# Side-chain replacements in a minibinder against an XRE family regulator

A surface built from β-strands and loops poses a mixed chemical problem. A binder must cover exposed nonpolar groups, accommodate the charges between them, and supply partners for backbone groups that would otherwise bond to water. Here a 65-residue minibinder faces such a site on an XRE family transcriptional regulator from Eubacteriales, whose sequence may represent a single domain. All structures and affinity changes are computed from modelled complexes, and none is measured.

Target sequence: MAKVTGEKRDSLSKVEKGLGVKELKFRLSFGAEDMHYPGEMISGCKLMEKCIDCCTEMCNIRDNGDGGLIVHTEADIVDSVHMLDAVEIICWSIKDGSRSRVYGYEMYKTSEYDQKTDRSEVFDEPVLAVKGTVVFVVDDPQ

Starting binder: MKIYNLPKEAEDEYDKRLEELLKETGESIENIEIYTRLSVKVMNSIAKDFGVKLKDVHAYVYSLN

Modelled complex:
């Protein structure tokens, strides 16, 4: 296996707690209904929403479907994502408190779509678009 | 409202070709770089063979509306 996401994911080596789930990955894309700006650009809010959806699923797994409440998030949106780009979201546990869950998240572009040619180009290495953290409070911790 | 449309036979053929390609190469879908290259390769072949837009194949693959 070529060295790829492992080295780019040094931030993913942070201490993981929980029931053996170290990270969760979502693979997705964006369609016409997700556009908010000229040039088929996807809003940063939509990008963060999808990242946090991944963290929510990890929280549901940790707490057996409880679904926590978001109390804090912060993110850097460091590259743009456009309609029909493909992405991979990676999230991991940073802190597992009594009723708090802190997750890290990153979104990478894996291919980009060219509207003019109706073609997609695959990146040699996935391109970081979003990195951030989110804090949940869980009402019925497991 | 449905913006993207792909004929059922094209959907089925995408699934079949991707599965065959993964078996033939022995690659795992866990490697995102390899998966993406194989997926795009199959999407291109479907677009060509069925005379459909790549965006409609992509929308099927990612369940886009």
């Amino acid at each position: 296996m070529a060295k790829v996401t492992g080295e780019k994911r040094d931030s993913l080596s942070k201490v993981e707690k929980g029931l053996g789930v170290k990270e969760l990955k979502f693979r997705l894309s964006f369609g016409a209904e997700d556009m908010h700006y000229p040039g088929e650009m996807i809003s940063g809010c939509k990008l963060m929403e999808k990242c946090i959806d991944c963290c929510t699923e990890m929280c549901n797994i940790r707490d057996n479907g409880d679904g926590g409440l978001i109390v804090h998030t912060e993110a850097d949106i460091v590259d743009s994502v456009h309609m029909l780009d493909a992405v991979e979201i990676i999230c991991w546990s940073i802190k597992d408190g009594s009723r708090s869950r802190v997750y890290g998240y990153e979104m990478y572009k894996t291919s980009e779509y060219d509207q003019k040619t109706d073609r997609s180009e695959v990146f040699d290495e996935p391109v970081l678009a979003v990195k951030g953290t989110v804090v949940f409070v869980v009402d019925d911790p497991q | 409202m449905k913006i993207y449309n792909l004929p059922k036979e094209a959907e089925d053929e995408y699934d079949k070709r991707l599965e065959e390609l993964l078996k033939e190469t022995g690659e795992s879908i866990e490697n995102i770089e390899i998966y993406t290259r194989l997926s795009v390769k199959v999407m291109n072949s479907i677009a060509k063979d069925f005379g459909v837009k790549l965006k409609d194949v992509h929308a099927y693959v990612y369940s886009l509306n």

Each variant is compared with the template, the best design at that point. Replacements are always in the binder, and residues of the regulator are marked as the target's.

## I3D

I3D is expected to reduce affinity sharply. Ile3, in the N-terminal loop, rests against target Ala32, whereas the aspartate variant cannot be placed reliably. A carboxylate near target Glu33 may be unfavorable in this template, but without a dependable structure the cause stays open.

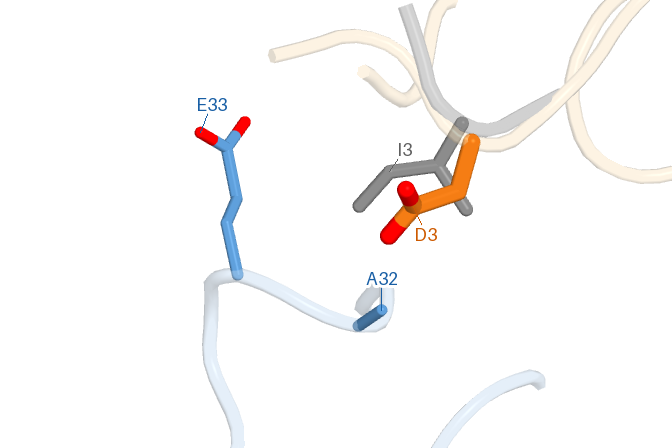
I3D is overlaid on the template's pose near target Ala32 and Glu33, with the old side chain gray, the new one orange and target residues blue. Dashes in these pictures mark polar contacts in a single prediction; only those that persist from model to model count as bonds in the text.

## V40A

A large loss of affinity is predicted for V40A. Val40, in helix 2, meets target Val122, and with alanine the model finds no convincing complex. Removing two methyl groups probably leaves this hydrophobic patch poorly covered.

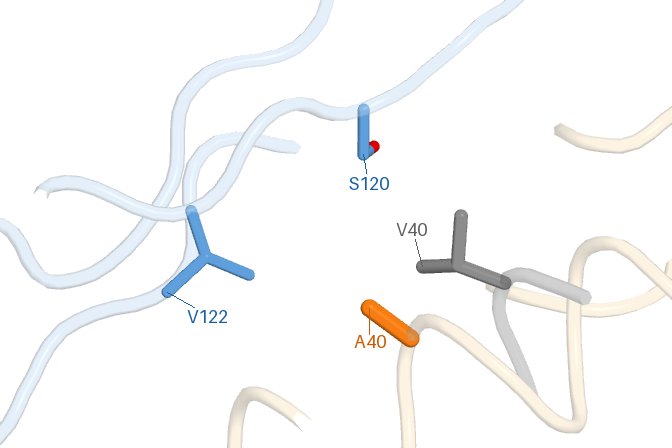
V40A is shown beside target Ser120 and Val122.

## E30S

E30S is also expected to reduce affinity greatly. Both residues at this loop position hydrogen-bond to target Arg27 through their backbone, so the contacts do not explain the result. Loss of a negative charge near the arginine is one possibility.

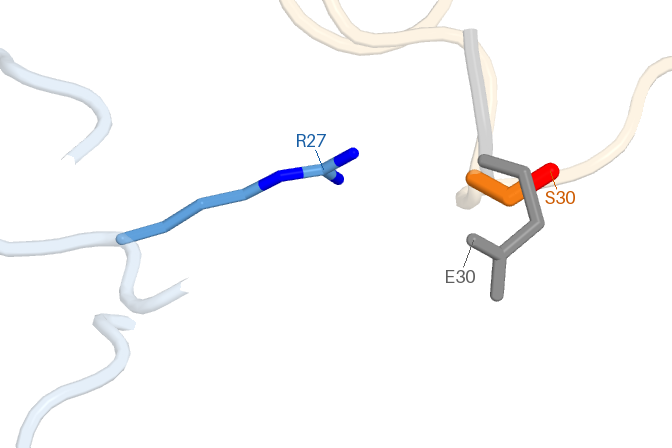
E30S appears near target Arg27, with the old binder overlaid on the new pose.

## L54K

With L54K, expected affinity falls steeply. Leu54, in helix 3, touches target Asp118, Arg119 and Ser120, and its backbone hydrogen-bonds to the aspartate. The lysine variant has no trustworthy pose. A long, charged chain may fit poorly against this stretch, despite the nearby acid.

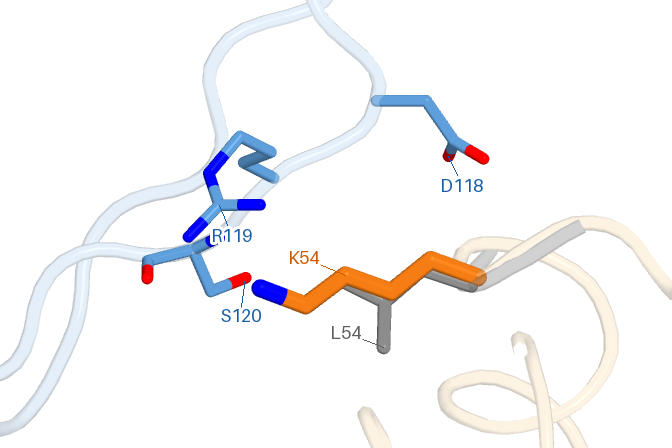
L54K is overlaid on the template's pose beside target Asp118, Arg119 and Ser120.

## Y35F

Y35F is expected to reduce affinity substantially. Tyr35, in helix 2, only grazes target Arg27. Phenylalanine lies more fully against it, while the backbone hydrogen bond from binder Glu30 to that arginine disappears. This exchange does not clearly account for so large a penalty for removing a hydroxyl.

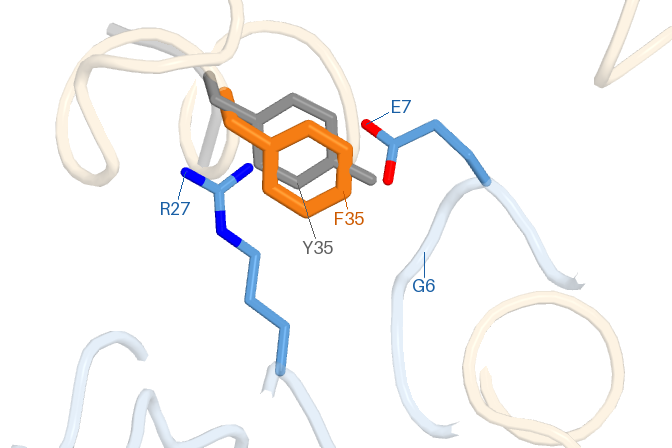
Y35F is shown near target Gly6, Glu7 and Arg27, with the old binder overlaid on the new pose.

## L54A

L54A is expected to enhance affinity and becomes the template. Alanine gives up leucine's contacts with target Arg119 and Ser120 but still touches target Asp118 and keeps the backbone hydrogen bond to it. Binder Tyr4 and Lys55 now reach target Leu84. A smaller side chain plausibly lets the binder settle better, which would also fit the result with lysine.

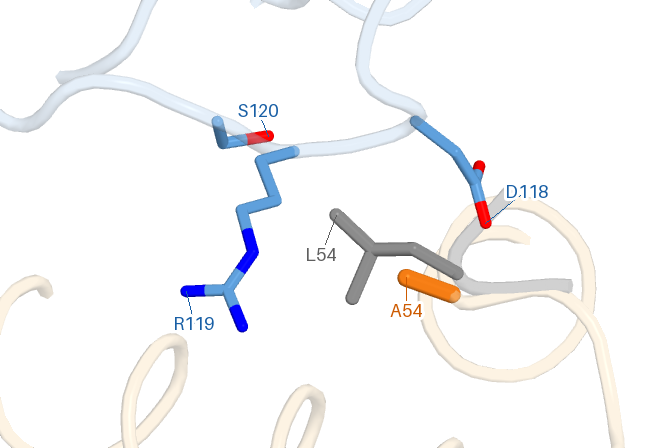
L54A is shown with target Asp118, Arg119 and Ser120.

## E33T

E33T brings a further expected gain in affinity and is carried forward. Glu33, in helix 2, lies against target Pro126, whereas threonine meets target Asp124. Binder Tyr62 and Ser63 gain contacts with target Thr5 and Lys3, respectively, although binder Glu30 loses its backbone bond to target Arg27. Removing a carboxylate from this acidic loop's neighborhood may relieve repulsion.

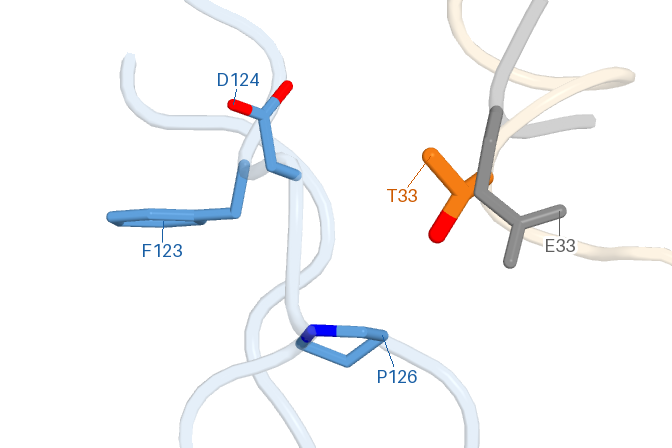
E33T is shown beside target Phe123, Asp124 and Pro126.

## Y62Q

Expected affinity drops markedly with Y62Q. Tyr62, in helix 3, spreads across target Thr5, Arg27, Leu28, Ser29 and Ala86, while the glutamine variant's placement is uncertain. A flexible amide probably cannot replace the broad, rigid face of an aromatic ring.

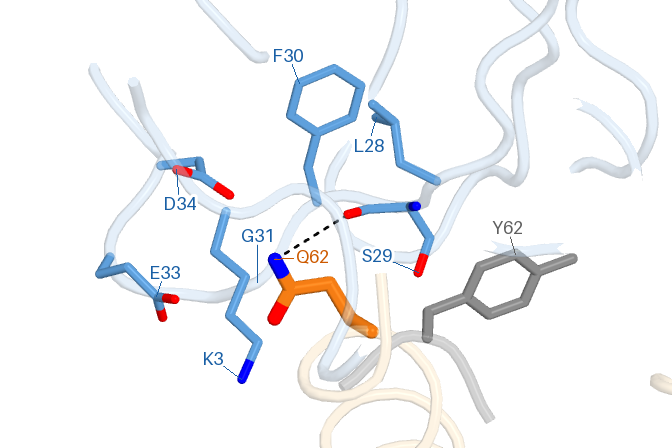
Y62Q is shown amid target residues including Lys3, Leu28, Ser29 and Phe30.

## I29Y

I29Y is expected to leave affinity essentially unchanged, so the template stays. Tyrosine retains this loop position's backbone hydrogen bond to target Arg27 but lacks isoleucine's contact with target Glu7. The binder's contacts with target Thr5 and Lys3 also lapse. The main chain appears to matter more here than the side chain.

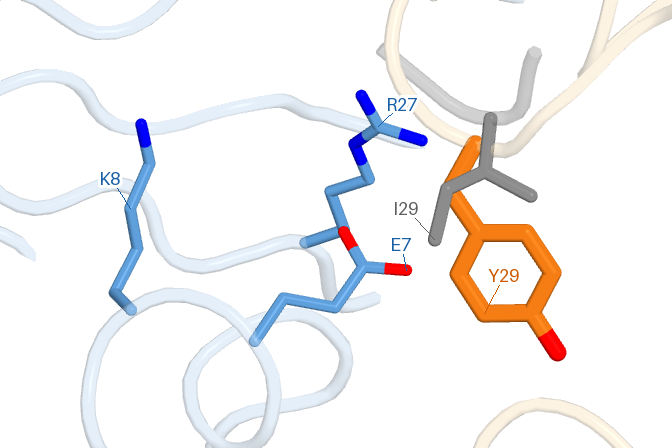
I29Y is shown near target Glu7, Lys8 and Arg27.

## K55D/H58E/S63K

Together, K55D/H58E/S63K are expected to reduce affinity severely. In the template's helix 3, Lys55 touches target Leu84 and Tyr113 and bonds through its backbone to target Asp118. His58 hydrogen-bonds to target Ser29 and the backbone of target Leu84, and Ser63, in the final loop, meets target Lys3. No credible complex emerges for the variant. New acids near target Asp85 and Asp118 could be repelled, as could a lysine near target Lys3, but the effects cannot be separated.

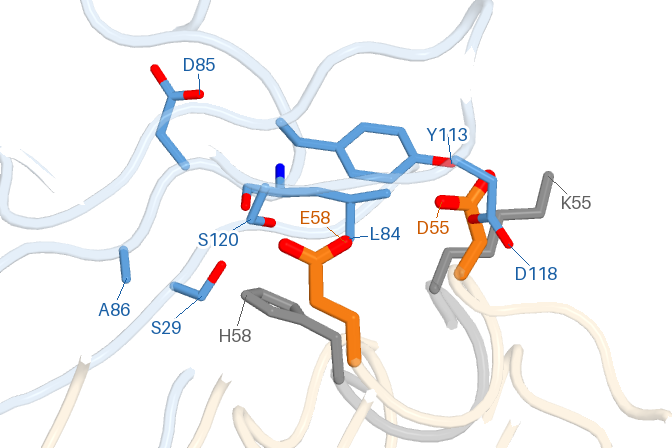
H58E and K55D are overlaid on the template's pose near target Ser29, Leu84, Asp85, Tyr113 and Asp118.

## S63A

S63A on its own is expected to reduce affinity considerably, and the model cannot settle on a binding mode. Serine's contact with target Lys3 hardly explains this, since I29Y loses it without penalty. A polar side chain may instead help the terminal loop keep its shape or solvation.

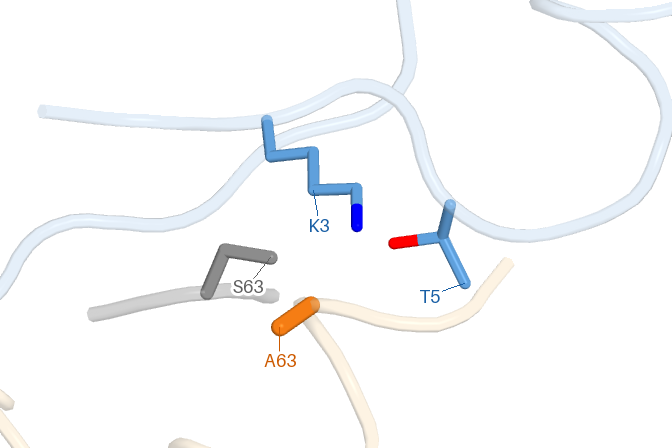
S63A is overlaid on the template's pose near target Lys3 and Thr5.

## I29L

No appreciable change in affinity is expected from I29L, which is not retained. Like tyrosine, leucine keeps the backbone bond to target Arg27 and loses the contact with target Glu7. Binder Glu30 regains its bond to the arginine and binder Leu64 reaches target Gly31, while binder Ser63 leaves target Lys3. Position 29 again seems tolerant.

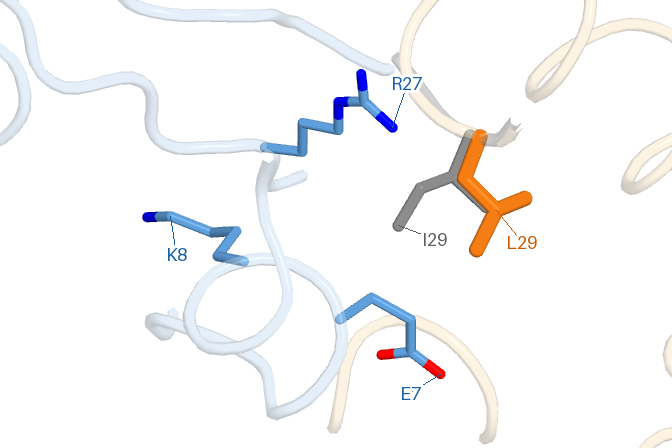
I29L is shown near target Glu7, Lys8 and Arg27.

## T36N

For T36N, expected affinity stays about level, and the template is kept. Thr36, in helix 2, sits against target Thr110 and Val122. Asparagine still touches the valine and hydrogen-bonds to the threonine. Elsewhere, gains include a bond from binder Thr33 to the backbone of target Phe123, while losses include binder Tyr62's contacts with target Thr5 and Ala86. The new polar interactions may simply offset the lost packing.

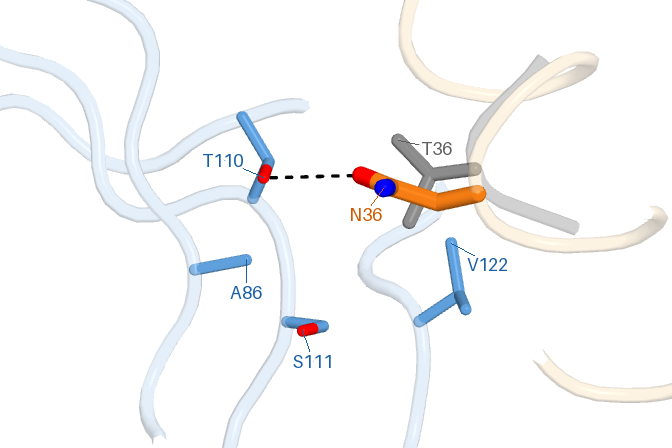
T36N is shown with target Ala86, Thr110, Ser111 and Val122.

## I3D/K53R/S63N

The combination I3D/K53R/S63N is expected to enhance affinity and becomes the template. Asp3 touches target Ala32, as isoleucine does. Arg53, in the loop before helix 3, only brushes target Asp118, where lysine makes fuller contact. Asn63 has no persistent partner, and binder Tyr62 loses target Thr5. These contacts do not explain the gain, and no single replacement can be credited. Since I3D alone is strongly unfavorable in the starting design, its effect seems to depend on the surrounding sequence.

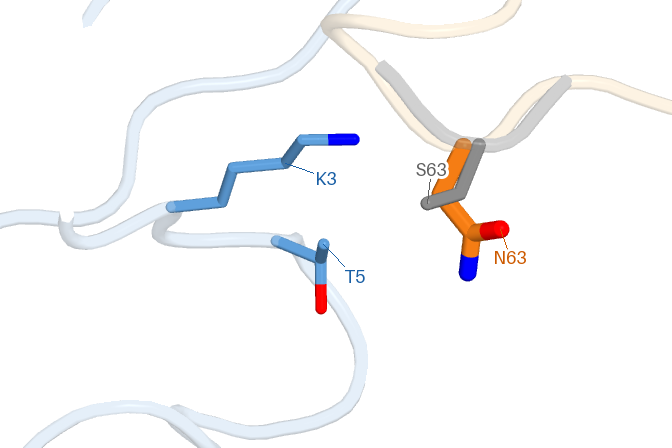
S63N is shown near target Lys3 and Thr5.

## I32K

I32K is expected to reduce affinity by a wide margin. Ile32, in helix 2, contacts target Arg27, Glu88 and Thr110. Lysine keeps the latter two and extends to target Tyr108 and Pro126, but forms no salt bridge with the glutamate. Binder Tyr35 and Thr36 gain interactions, while binder Arg37 and Asn44 lose their contacts with target Val122 and Arg119, respectively. A poorly compensated charge may be disturbing how the helix sits.

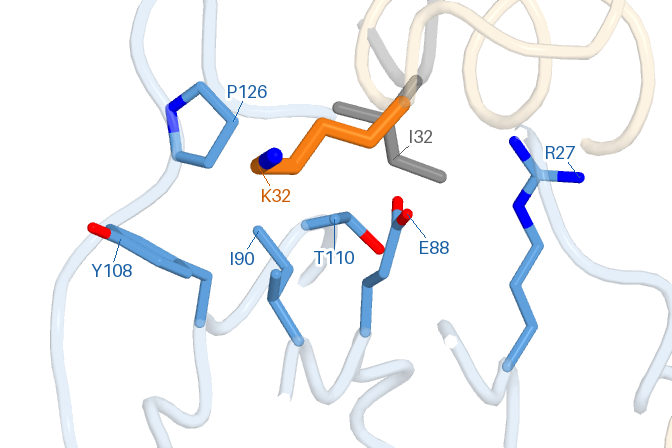
I32K is shown among target Arg27, Glu88, Tyr108, Thr110 and Pro126.

## V61L

V61L carries a large expected loss of affinity. Val61, in helix 3, skims target Lys3, and leucine just reaches target Thr5 in a shifted pose. Such marginal contacts explain little, although the longer side chain may alter the helix's packing.

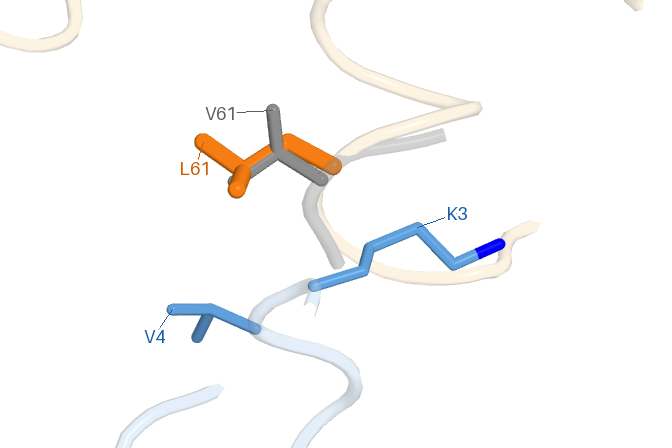
V61L is shown near target Lys3 and Val4.

## I29Y/T33E/R53S

I29Y/T33E/R53S is expected to reduce affinity strongly. Tyr29 keeps the backbone bond to target Arg27, and Glu33 trades threonine's contact with target Asp124 for target Pro126. Ser53 hydrogen-bonds to target Asp118, and binder Arg37 to the backbone of target Phe123. However, binder Asp3 and Tyr4 lose their hold on target Gly31 and Ala32. Reversing the favorable E33T is a plausible contributor, though this variant does not isolate it.

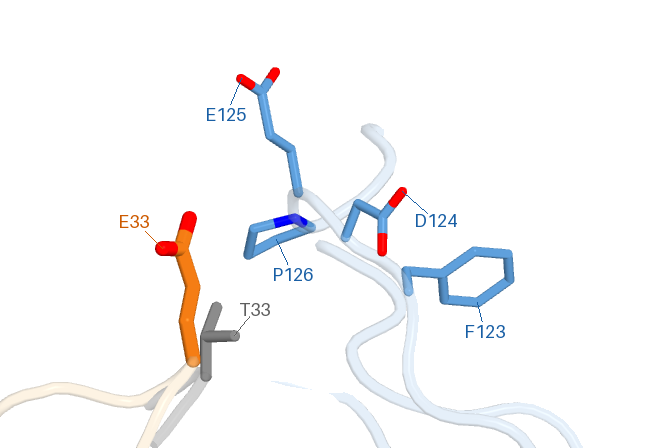
T33E is shown beside target Phe123, Asp124, Glu125 and Pro126.

## A54F

With A54F, expected affinity is much lower. Phenylalanine keeps alanine's interactions with target Asp118 and adds target Leu84, Tyr113 and Ser120, but the pose shifts. Although helix 2 gains contacts, binder Tyr4 loses target Gly31, Leu84 and its hydrogen bond to the backbone of target Ala32. Taken with the leucine and lysine results, this suggests that bulk at position 54 compromises the fit elsewhere.

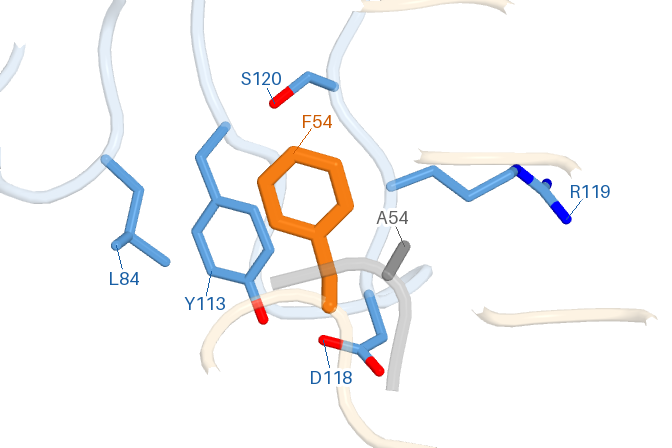
A54F is shown among target Leu84, Tyr113, Asp118, Arg119 and Ser120.

## K55R

Although it preserves charge, K55R is expected to reduce affinity drastically. Lys55 lies against target Leu84 and Tyr113, with its backbone bonded to target Asp118, whereas the arginine variant yields no dependable structure. The broad guanidinium group may not fit the space that lysine occupies.

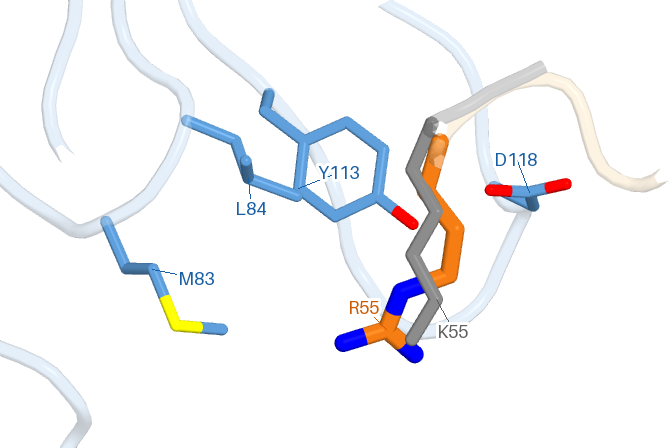
K55R is shown near target Met83, Leu84, Tyr113 and Asp118.

## What the target asks of a binder

The best design overall carries I3D/E33T/K53R/L54A/S63N. It has a confidently modelled interface and is expected to bind far more strongly than the starting design.

Final binder: MKDYNLPKEAEDEYDKRLEELLKETGESIENITIYTRLSVKVMNSIAKDFGVRAKDVHAYVYNLN

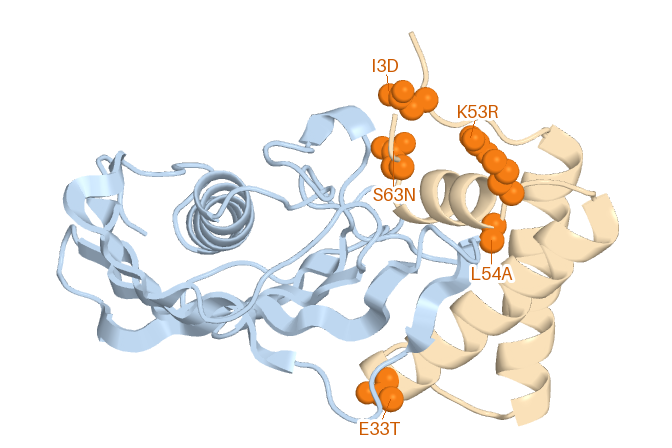
The final complex is shown with the target pale blue, the binder pale orange and side chains that differ from the start as orange spheres.

Along helix 2, the predictions favor branched hydrophobic residues at Ile32, against target Arg27, Glu88 and Thr110, and at Val40, against target Val122. They prefer threonine to glutamate at position 33, near target Asp124, which forms a salt bridge with binder Arg37. Position 36 accepts threonine or asparagine.

Along helix 3, they favor a small residue at 54, lysine at 55 and an aromatic ring at 62. Binder His58 bonds to target Ser29 and Leu84, and binder Tyr4 to the backbone of target Ala32, although neither is varied alone. Position 29 works through its backbone and tolerates leucine or tyrosine, while position 63 appears to suit a neutral polar residue.

The predictions argue against bulk at 54, lysine at 32, and even modest replacements of Glu30, Tyr35, Lys55 and Val61. Above all, they disfavor extra local contacts that come at the expense of the binder's overall fit.